# Nanobody substitutions against a DUF4177 domain

A phenylalanine, flanked by two others in a loop, is the most distinctive residue on this surface of our target, a DUF4177 domain-containing protein from the PVC group. Everything said here about structures and binding is computed, not measured.

Target: MRLKWEYKTLKIPTDFGFFSGTDFDSDRLAELLNGQGSEGWELVSVFDIEKVKGGSKFVVAVMKRPSE

Starting nanobody: QVQLQESGGGLVQAGGSLRLSCAASGGIDLIQALAWFRQAPGKAREFAAGIRWSNGKTDYEDSVKGRFTISRDNAKNTMYLQMNSLKPEDTAVYYCAARGAIIEGRGGRETPLDYWGKGTQVTVSS

Backbone model:
Amino acid sequence: MRLKWEYKTLKIPTDFGFFSGTDFDSDRLAELLNGQGSEGWELVSVFDIEKVKGGSKFVVAVMKRPSE
Amino acid sequence: QVQLQESGGGLVQAGGSLRLSCAASGGIDLIQALAWFRQAPGKAREFAAGIRWSNGKTDYEDSVKGRFTISRDNAKNTMYLQMNSLKPEDTAVYYCAARGAIIEGRGGRETPLDYWGKGTQVTVSS
Repeated sequence: MRLKWEYKTLKIPTDFGFFSGTDFDSDRLAELLNGQGSEGWELVSVFDIEKVKGGSKFVVAVMKRPSE
Repeated sequence: QVQLQESGGGLVQAGGSLRLSCAASGGIDLIQALAWFRQAPGKAREFAAGIRWSNGKTDYEDSVKGRFTISRDNAKNTMYLQMNSLKPEDTAVYYCAARGAIIEGRGGRETPLDYWGKGTQVTVSS
């Protein structure tokens, strides 16, 4: 049987809009990933994206798990 | 979905204190930050105070700094706003808000970036 994968992304805001300035909470990222891992998701890649002209920024986590 | 429920509003005399509570439920693992906003009659909703979920870093709007204290109890999924030295200008509907991670993809529904409670009225009499 060929292994098949399903994928999803998490977009984690680094600009909260509620606060002045930006900050990244690495402990919260670990908590998110651990929660996803308990459901069988494996982290594939993490990268950031920035909205044009200094808008909201995100850290994106791409995750996979076996689908059959 | 994250759901937010405010409580603790009421009528208080100037110089008095109130403590607001915001209970969060559903989707707790998505929450990155919590905040209080307020809206006086006929005015735009404005940020009052915010707190990050895990590291507890806080920020305050200048007009409440030193008088309001935001805190959280993550075991109870509850955020608090201690409001001291209240002024008539603090009269507003206070909204609990959350900013969350967005899940996109085949295995999940697209989740909102921001969540709002229904609000709780605070009235400060002179």

Numbering is sequential along each chain, not an antibody scheme. That phenylalanine, target Phe18, rests against binder Ala35, Phe37 and Phe47. The binder's CDR1 and CDR2 loops meet a helix at target Arg28, while CDR3 pairs with the strand carrying target Thr9 and Lys11.

Each step alters the parent sequence, meaning the best binder so far, and is compared with it. Only an improvement is carried forward.

## Step 1: Ala98Pro

The interaction is predicted to suffer, and no reliable pose emerges. Binder Ala98 has no steady target contact, so proline may act indirectly, constraining the backbone at the base of CDR3.

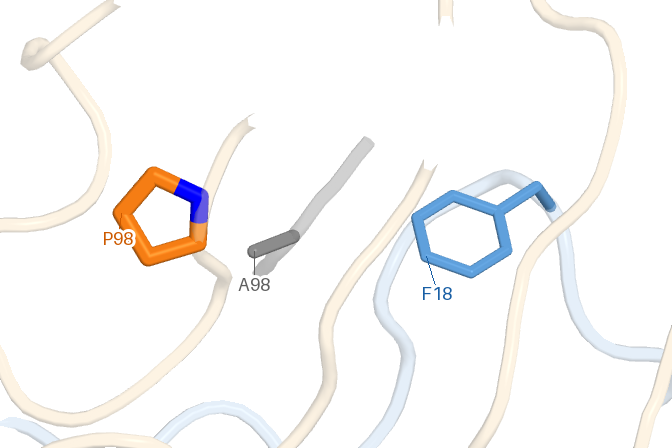
Ala98Pro near target Phe18, with the old side chain gray, the new one orange and target residues blue. These views use one predicted model apiece and draw its polar contacts as dashes; the text counts only contacts that most of the models share.

## Step 2: Ile31Asp + Ala98Phe

This variant is expected to engage the target less strongly, and its placement is uncertain. Binder Ile31 hydrogen-bonds to target Arg28 through its backbone, which needs no acidic side chain. Either the new charge or the bulk at binder position 98 could be responsible.

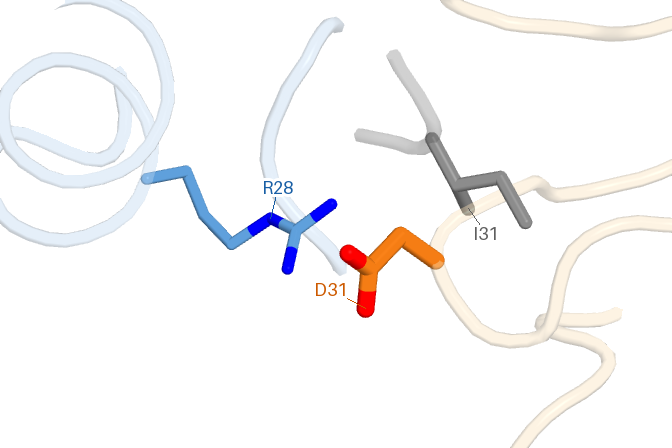
Ile31Asp with target Arg28.

## Step 3: Gln32Arg + Arg99Lys + Leu113Tyr

Predicted binding is worse, without a dependable pose. All three original residues lie against target Pro13. Binder Arg99 also hydrogen-bonds to the backbone of target Asp15 and Phe16, an arrangement lysine may struggle to reproduce.

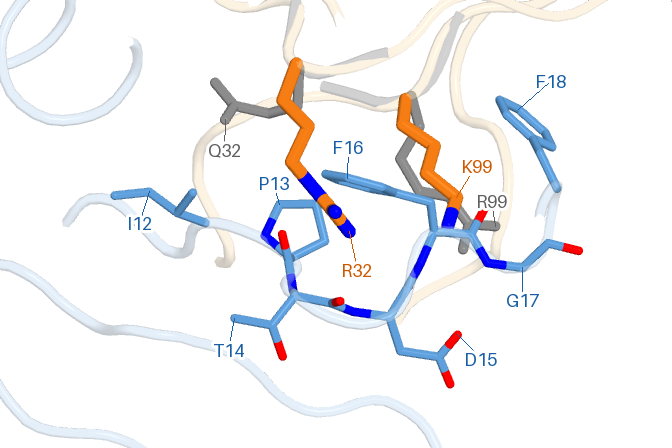
Arg99Lys and Gln32Arg, overlaid on the parent's pose, beside target Ile12 to Phe18.

## Step 4: Ile28Trp + Gly105Val + Arg106Lys

The model suggests this binder should hold the target less avidly, and cannot place it confidently. Binder Ile28 bonds through its backbone to target Arg28, while Gly105 and Arg106 only graze target Tyr7. Added bulk is one possible cause.

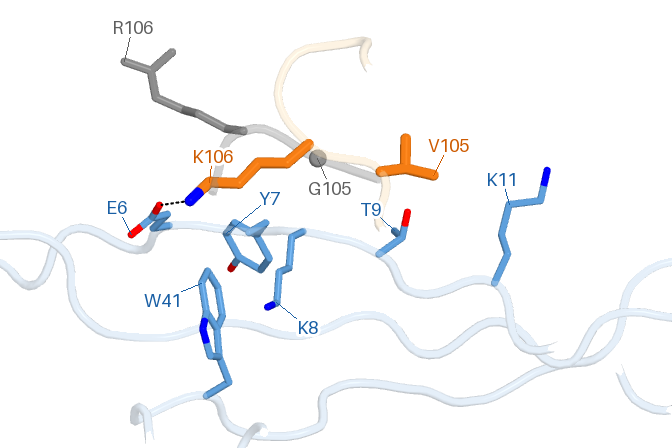
Arg106Lys and Gly105Val near target Glu6 to Thr9.

## Step 5: Arg52Met

Predicted recognition is better, so this becomes the parent sequence. Binder Arg52 formed a salt bridge and hydrogen bond with target Asp23; methionine gives these up but keeps the packing on target Phe16 and Phe19. A flexible, uncharged side chain plausibly suits those rings.

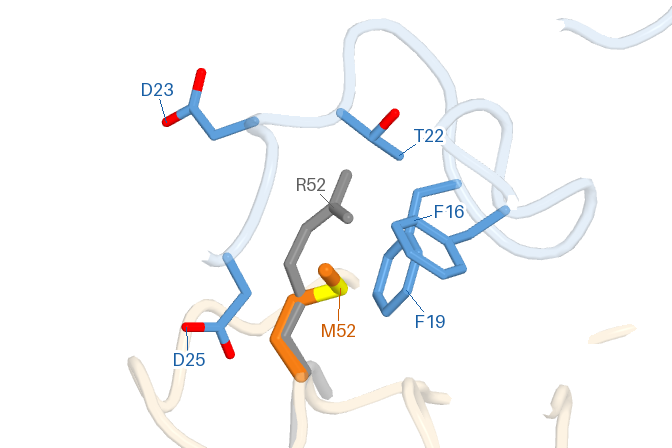
Arg52Met among target Phe16, Phe19 and Asp23.

## Step 6: Gly100Ala + Ile103Arg

Binding is computed to be impaired. Binder Ile103 packed on target Leu10, whereas arginine lies along target Lys11 and pairs with its backbone. Binder Ala100 makes no steady contact. The backbone bonds from binder Ile28 and Ile31 to target Arg28 disappear, perhaps outweighing a new salt bridge from binder Glu104 to target Lys8.

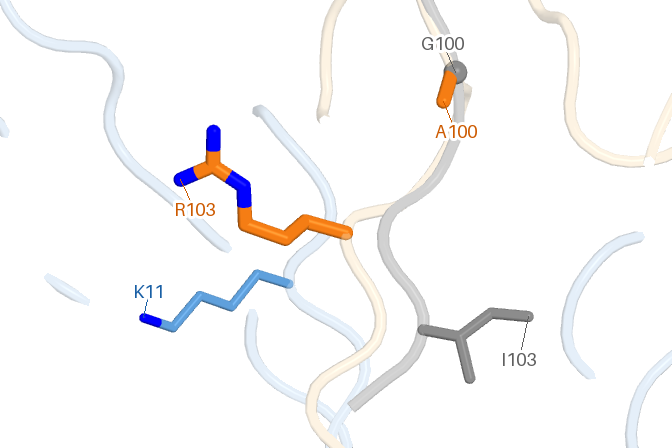
Ile103Arg and Gly100Ala near target Lys11, with the parent overlaid on the new pose.

## Step 7: Ile28Thr + Met52Arg + Pro112Lys

The modelled interaction is essentially unaffected. Binder Thr28 keeps the backbone bond to target Arg28, and Lys112 has no steady partner. The restored Arg52 hydrogen-bonds to the backbone of target Thr14 and Asp23. Methionine's advantage may therefore depend on context.

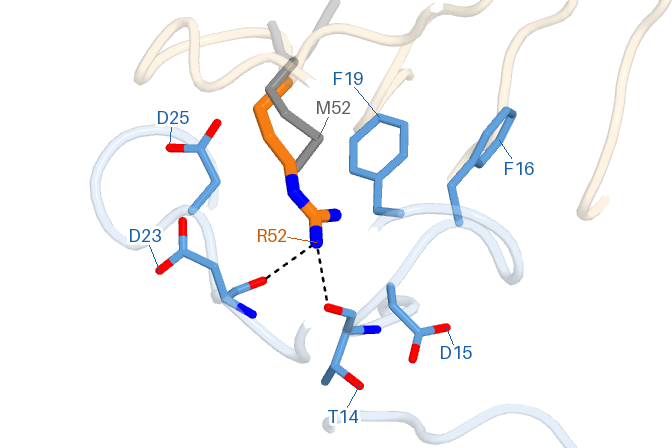
Met52Arg with target Thr14, Phe19 and Asp23.

## Step 8: Leu30Trp + Ile103Val

This variant is predicted to engage about as strongly as the parent. Binder Trp30 packs on target Leu10 and Leu32, beyond leucine's glancing touch, and Val103 keeps the contact with target Leu10. A backbone bond from binder Glu104 to target Thr9 is lost, possibly cancelling the gain.

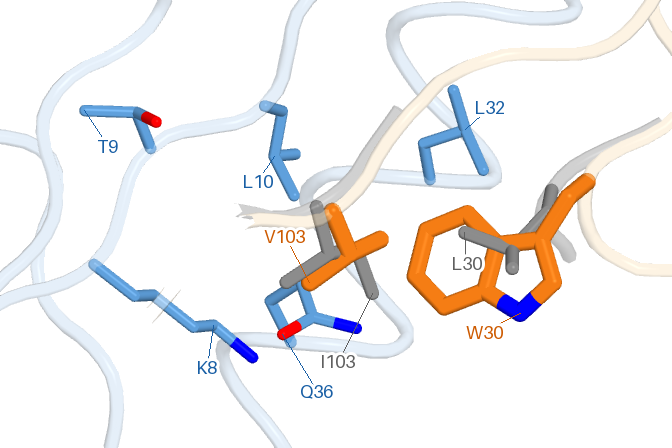
Ile103Val and Leu30Trp near target Leu10 and Leu32.

## Step 9: Ser54Val + Gly100Asn + Ile102Val

The prediction is for worse binding. Valine lacks the hydroxyl with which binder Ser54 bonded to target Glu31, and the backbone bond to target Asp25 goes too. Binder Val102 no longer reaches target Phe58, while Asn100 merely brushes target Pro13. Any of these losses could matter.

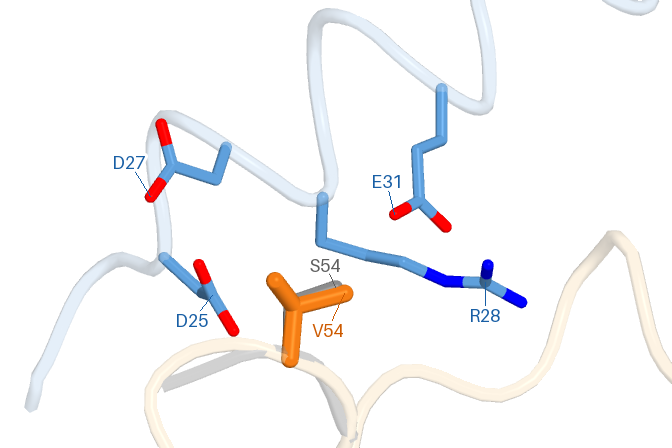
Ser54Val beside target Asp25, Arg28 and Glu31.

## Step 10: Gly50Tyr + Trp53Asp + Ile102Thr

By prediction, this binder should hold far less avidly, and it finds no convincing pose. Tyrosine may crowd target Phe19, which binder Gly50 just touches. The other substitutions remove binder Trp53's ring from target Arg28 and put a polar group where binder Ile102 met target Phe58.

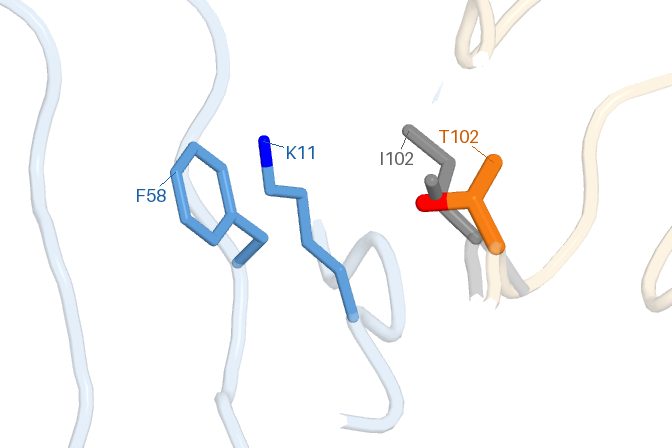
Ile102Thr with target Lys11 and Phe58.

## Step 11: Ile28Thr + Gly100Val

Modelled recognition is intact, though no better. Binder Thr28 again preserves the backbone bond to target Arg28, and Val100 only skims target Pro13. Binder Ile102 loses its packing on target Phe58 without evident cost.

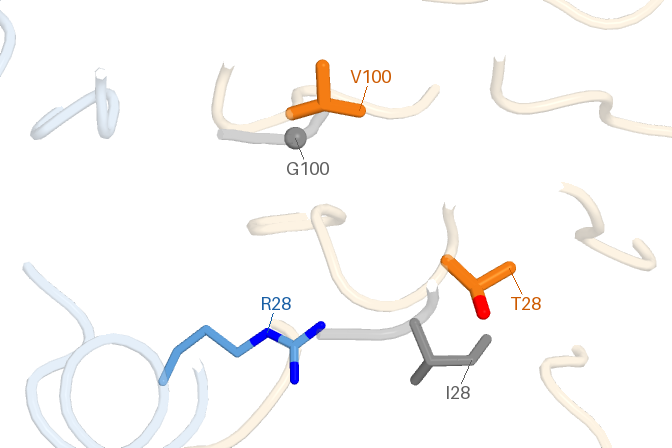
Ile28Thr and Gly100Val, with target Arg28.

## Step 12: Ile31Ser + Ala97Pro

Predicted binding is severely impaired, with no trustworthy pose. Serine could in principle keep binder Ile31's backbone bond to target Arg28, and binder Ala97 has no steady contact. Contacts thus explain little; proline may distort the start of CDR3.

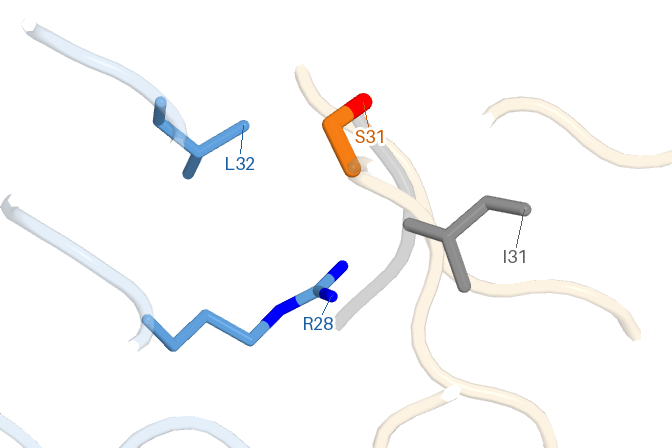
Ile31Ser near target Arg28 and Leu32.

## Step 13: Ser54Asp + Gly100Arg + Arg106Lys

The computed interaction suffers greatly, and the pose shifts. Binder Asp54 loses serine's bonds to target Asp25 and Glu31, plausibly through repulsion, while Arg100 scarcely meets target Phe16. Binder Lys106 gains a salt bridge to target Glu6 but approaches the like-charged target Arg65. Binder Ile28 and Ile31 release target Arg28.

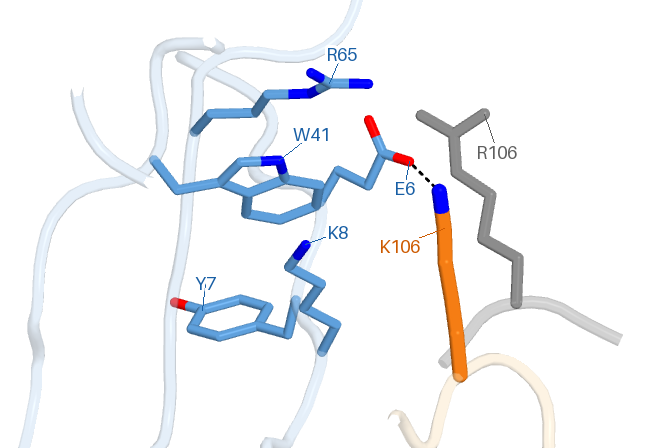
Arg106Lys with target Glu6, Lys8 and Arg65.

## Step 14: Ile28Gln + Ala33Tyr + Arg99Tyr

Engagement is expected to be much weaker, and the placement is unreliable. Binder Ala33 and Arg99 both lie against target Phe16, where tyrosines may not fit. The arginine's bond to the backbone of target Asp15 is also forfeited; the role of binder Gln28 is unclear.

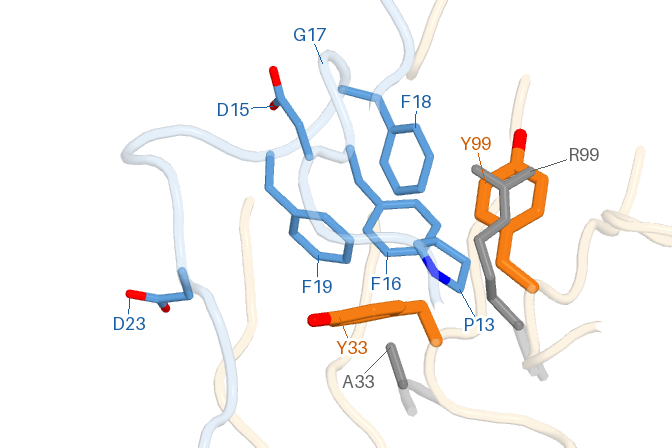
Arg99Tyr and Ala33Tyr near target Asp15, Phe16 and Phe18.

## Step 15: Gly105Leu

This variant is modelled to bind far worse, with no settled pose. Binder Gly105 only brushes target Tyr7 and Lys8. Since it changes alone, we can infer that CDR3 needs glycine's small size or backbone freedom here, consistent with step 4.

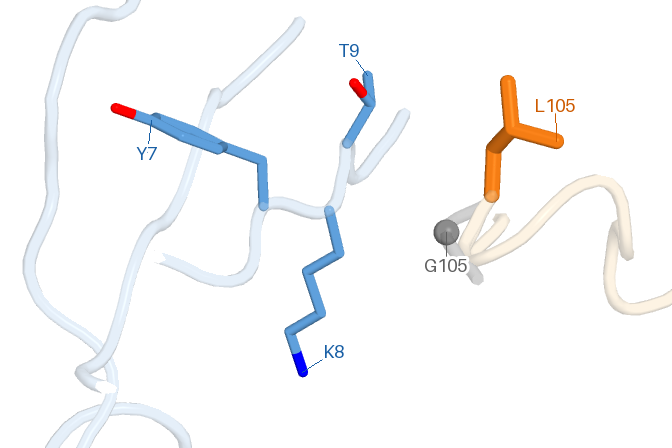
Gly105Leu beside target Tyr7, Lys8 and Thr9.

## Step 16: Gln32Leu + Ala33Ser + Asp114Glu

This binder should hold the target more avidly, by prediction, and becomes the parent sequence. Binder Leu32 offers a nonpolar surface to target Pro13 and Phe16, and Ser33 adds a hydrogen bond to the latter's backbone. The longer binder Glu114 reaches target Phe18, as Ala97 now does. Credit cannot be divided among the substitutions.

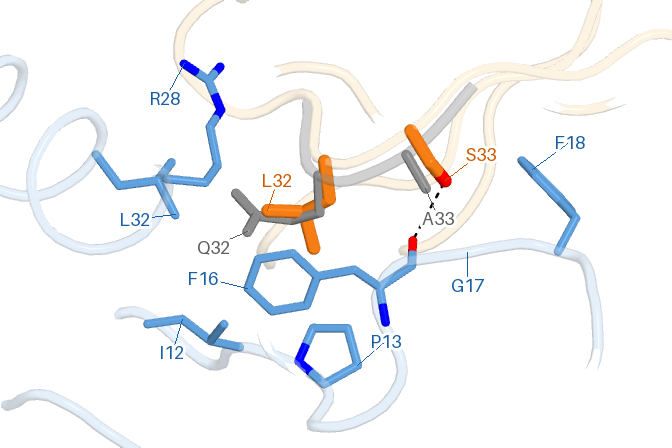
Gln32Leu and Ala33Ser near target Pro13 and Phe16.

## Step 17: Ser54Asn + Ile102Leu + Glu114Ile

Predicted recognition is much poorer. Binder Asn54 loses the bond to target Glu31, Leu102 loses target Phe58, and Ile28 lets go of target Arg28. Binder Ile114 still packs on target Phe18. Serine's loss is a suspect, because the Phe58 contact seemed dispensable in step 11.

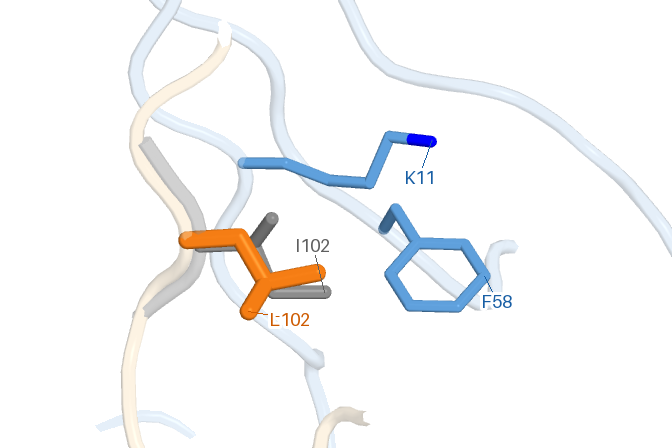
Ile102Leu with target Lys11 and Phe58.

## Step 18: Leu32Phe + Gly108Met

Computed binding is improved, giving a new parent sequence. Binder Phe32 leaves target Pro13 and Phe16 for target Ile12, Arg28, Leu29 and Leu32. Binder Met108 reaches target Lys8 and Trp41, where glycine had no steady contact. This broader packing may outweigh the hydrogen bonds lost by binder Asp29, Ser33 and Arg99.

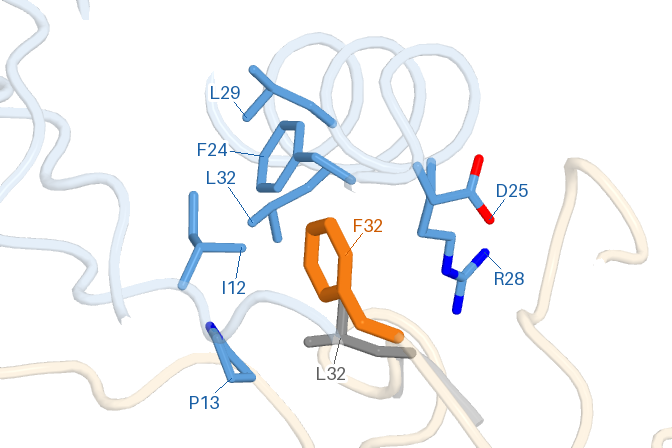
Leu32Phe among target Ile12, Arg28, Leu29 and Leu32.

## Step 19: Phe32Leu + Ala101Val + Ile103Val

The predicted interaction is about unchanged, so the parent stays. Binder Leu32 returns to target Pro13 and Phe16. Binder Val101 packs on target Leu10, Ile12 and Leu32, and Val103 on target Leu10, where both predecessors touched only lightly. The valines may compensate for the ring, or Met108 may account for the preceding gain.

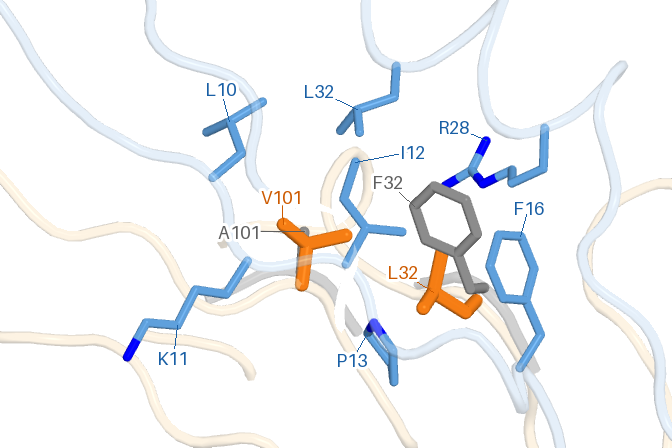
Phe32Leu and Ala101Val near target Leu10, Ile12, Pro13 and Leu32.

## The resulting binder

The best design comes from step 18 and carries Gln32Phe + Ala33Ser + Arg52Met + Gly108Met + Asp114Glu. It is predicted to bind far better than the start, with moderate confidence in the interface.

Final sequence: QVQLQESGGGLVQAGGSLRLSCAASGGIDLIFSLAWFRQAPGKAREFAAGIMWSNGKTDYEDSVKGRFTISRDNAKNTMYLQMNSLKPEDTAVYYCAARGAIIEGRGMRETPLEYWGKGTQVTVSS

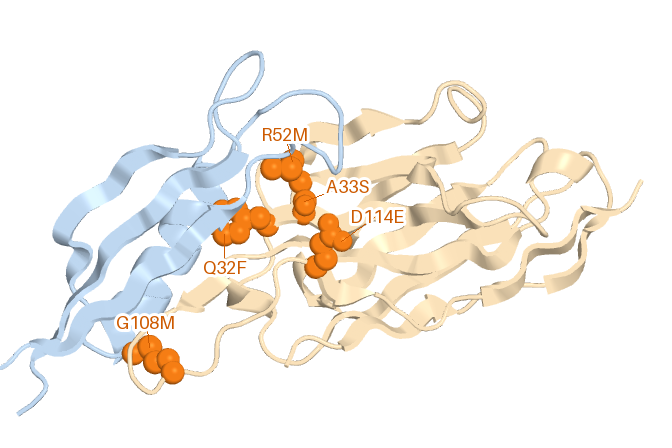
The final complex, with the target pale blue, the binder pale orange and substituted side chains as orange spheres.

## What this target wants

The predictions favor nonpolar cover for the target's aromatic loop: binder Ala35, Phe37, Phe47 and Ala97 around Phe18, and Met52 against Phe19. They also favor leucine or phenylalanine at binder position 32 and methionine at 108, though neither position is varied alone.

Favored designs keep backbone bonds from binder positions 28 and 31 to target Arg28, and from 102 and 104 to target Lys11 and Thr9. They retain binder Ser54, whose small hydroxyl side chain meets target Glu31, and Arg99, which bonds to the loop backbone. Binder Lys57 and Asp59 supply polar partners for target Asp23 and Ser20.

The predictions disfavor bulk at binder Gly105 and proline at the base of CDR3. Every variant replacing binder Ser54 or Arg99 also fares worse in the models, although always alongside other substitutions.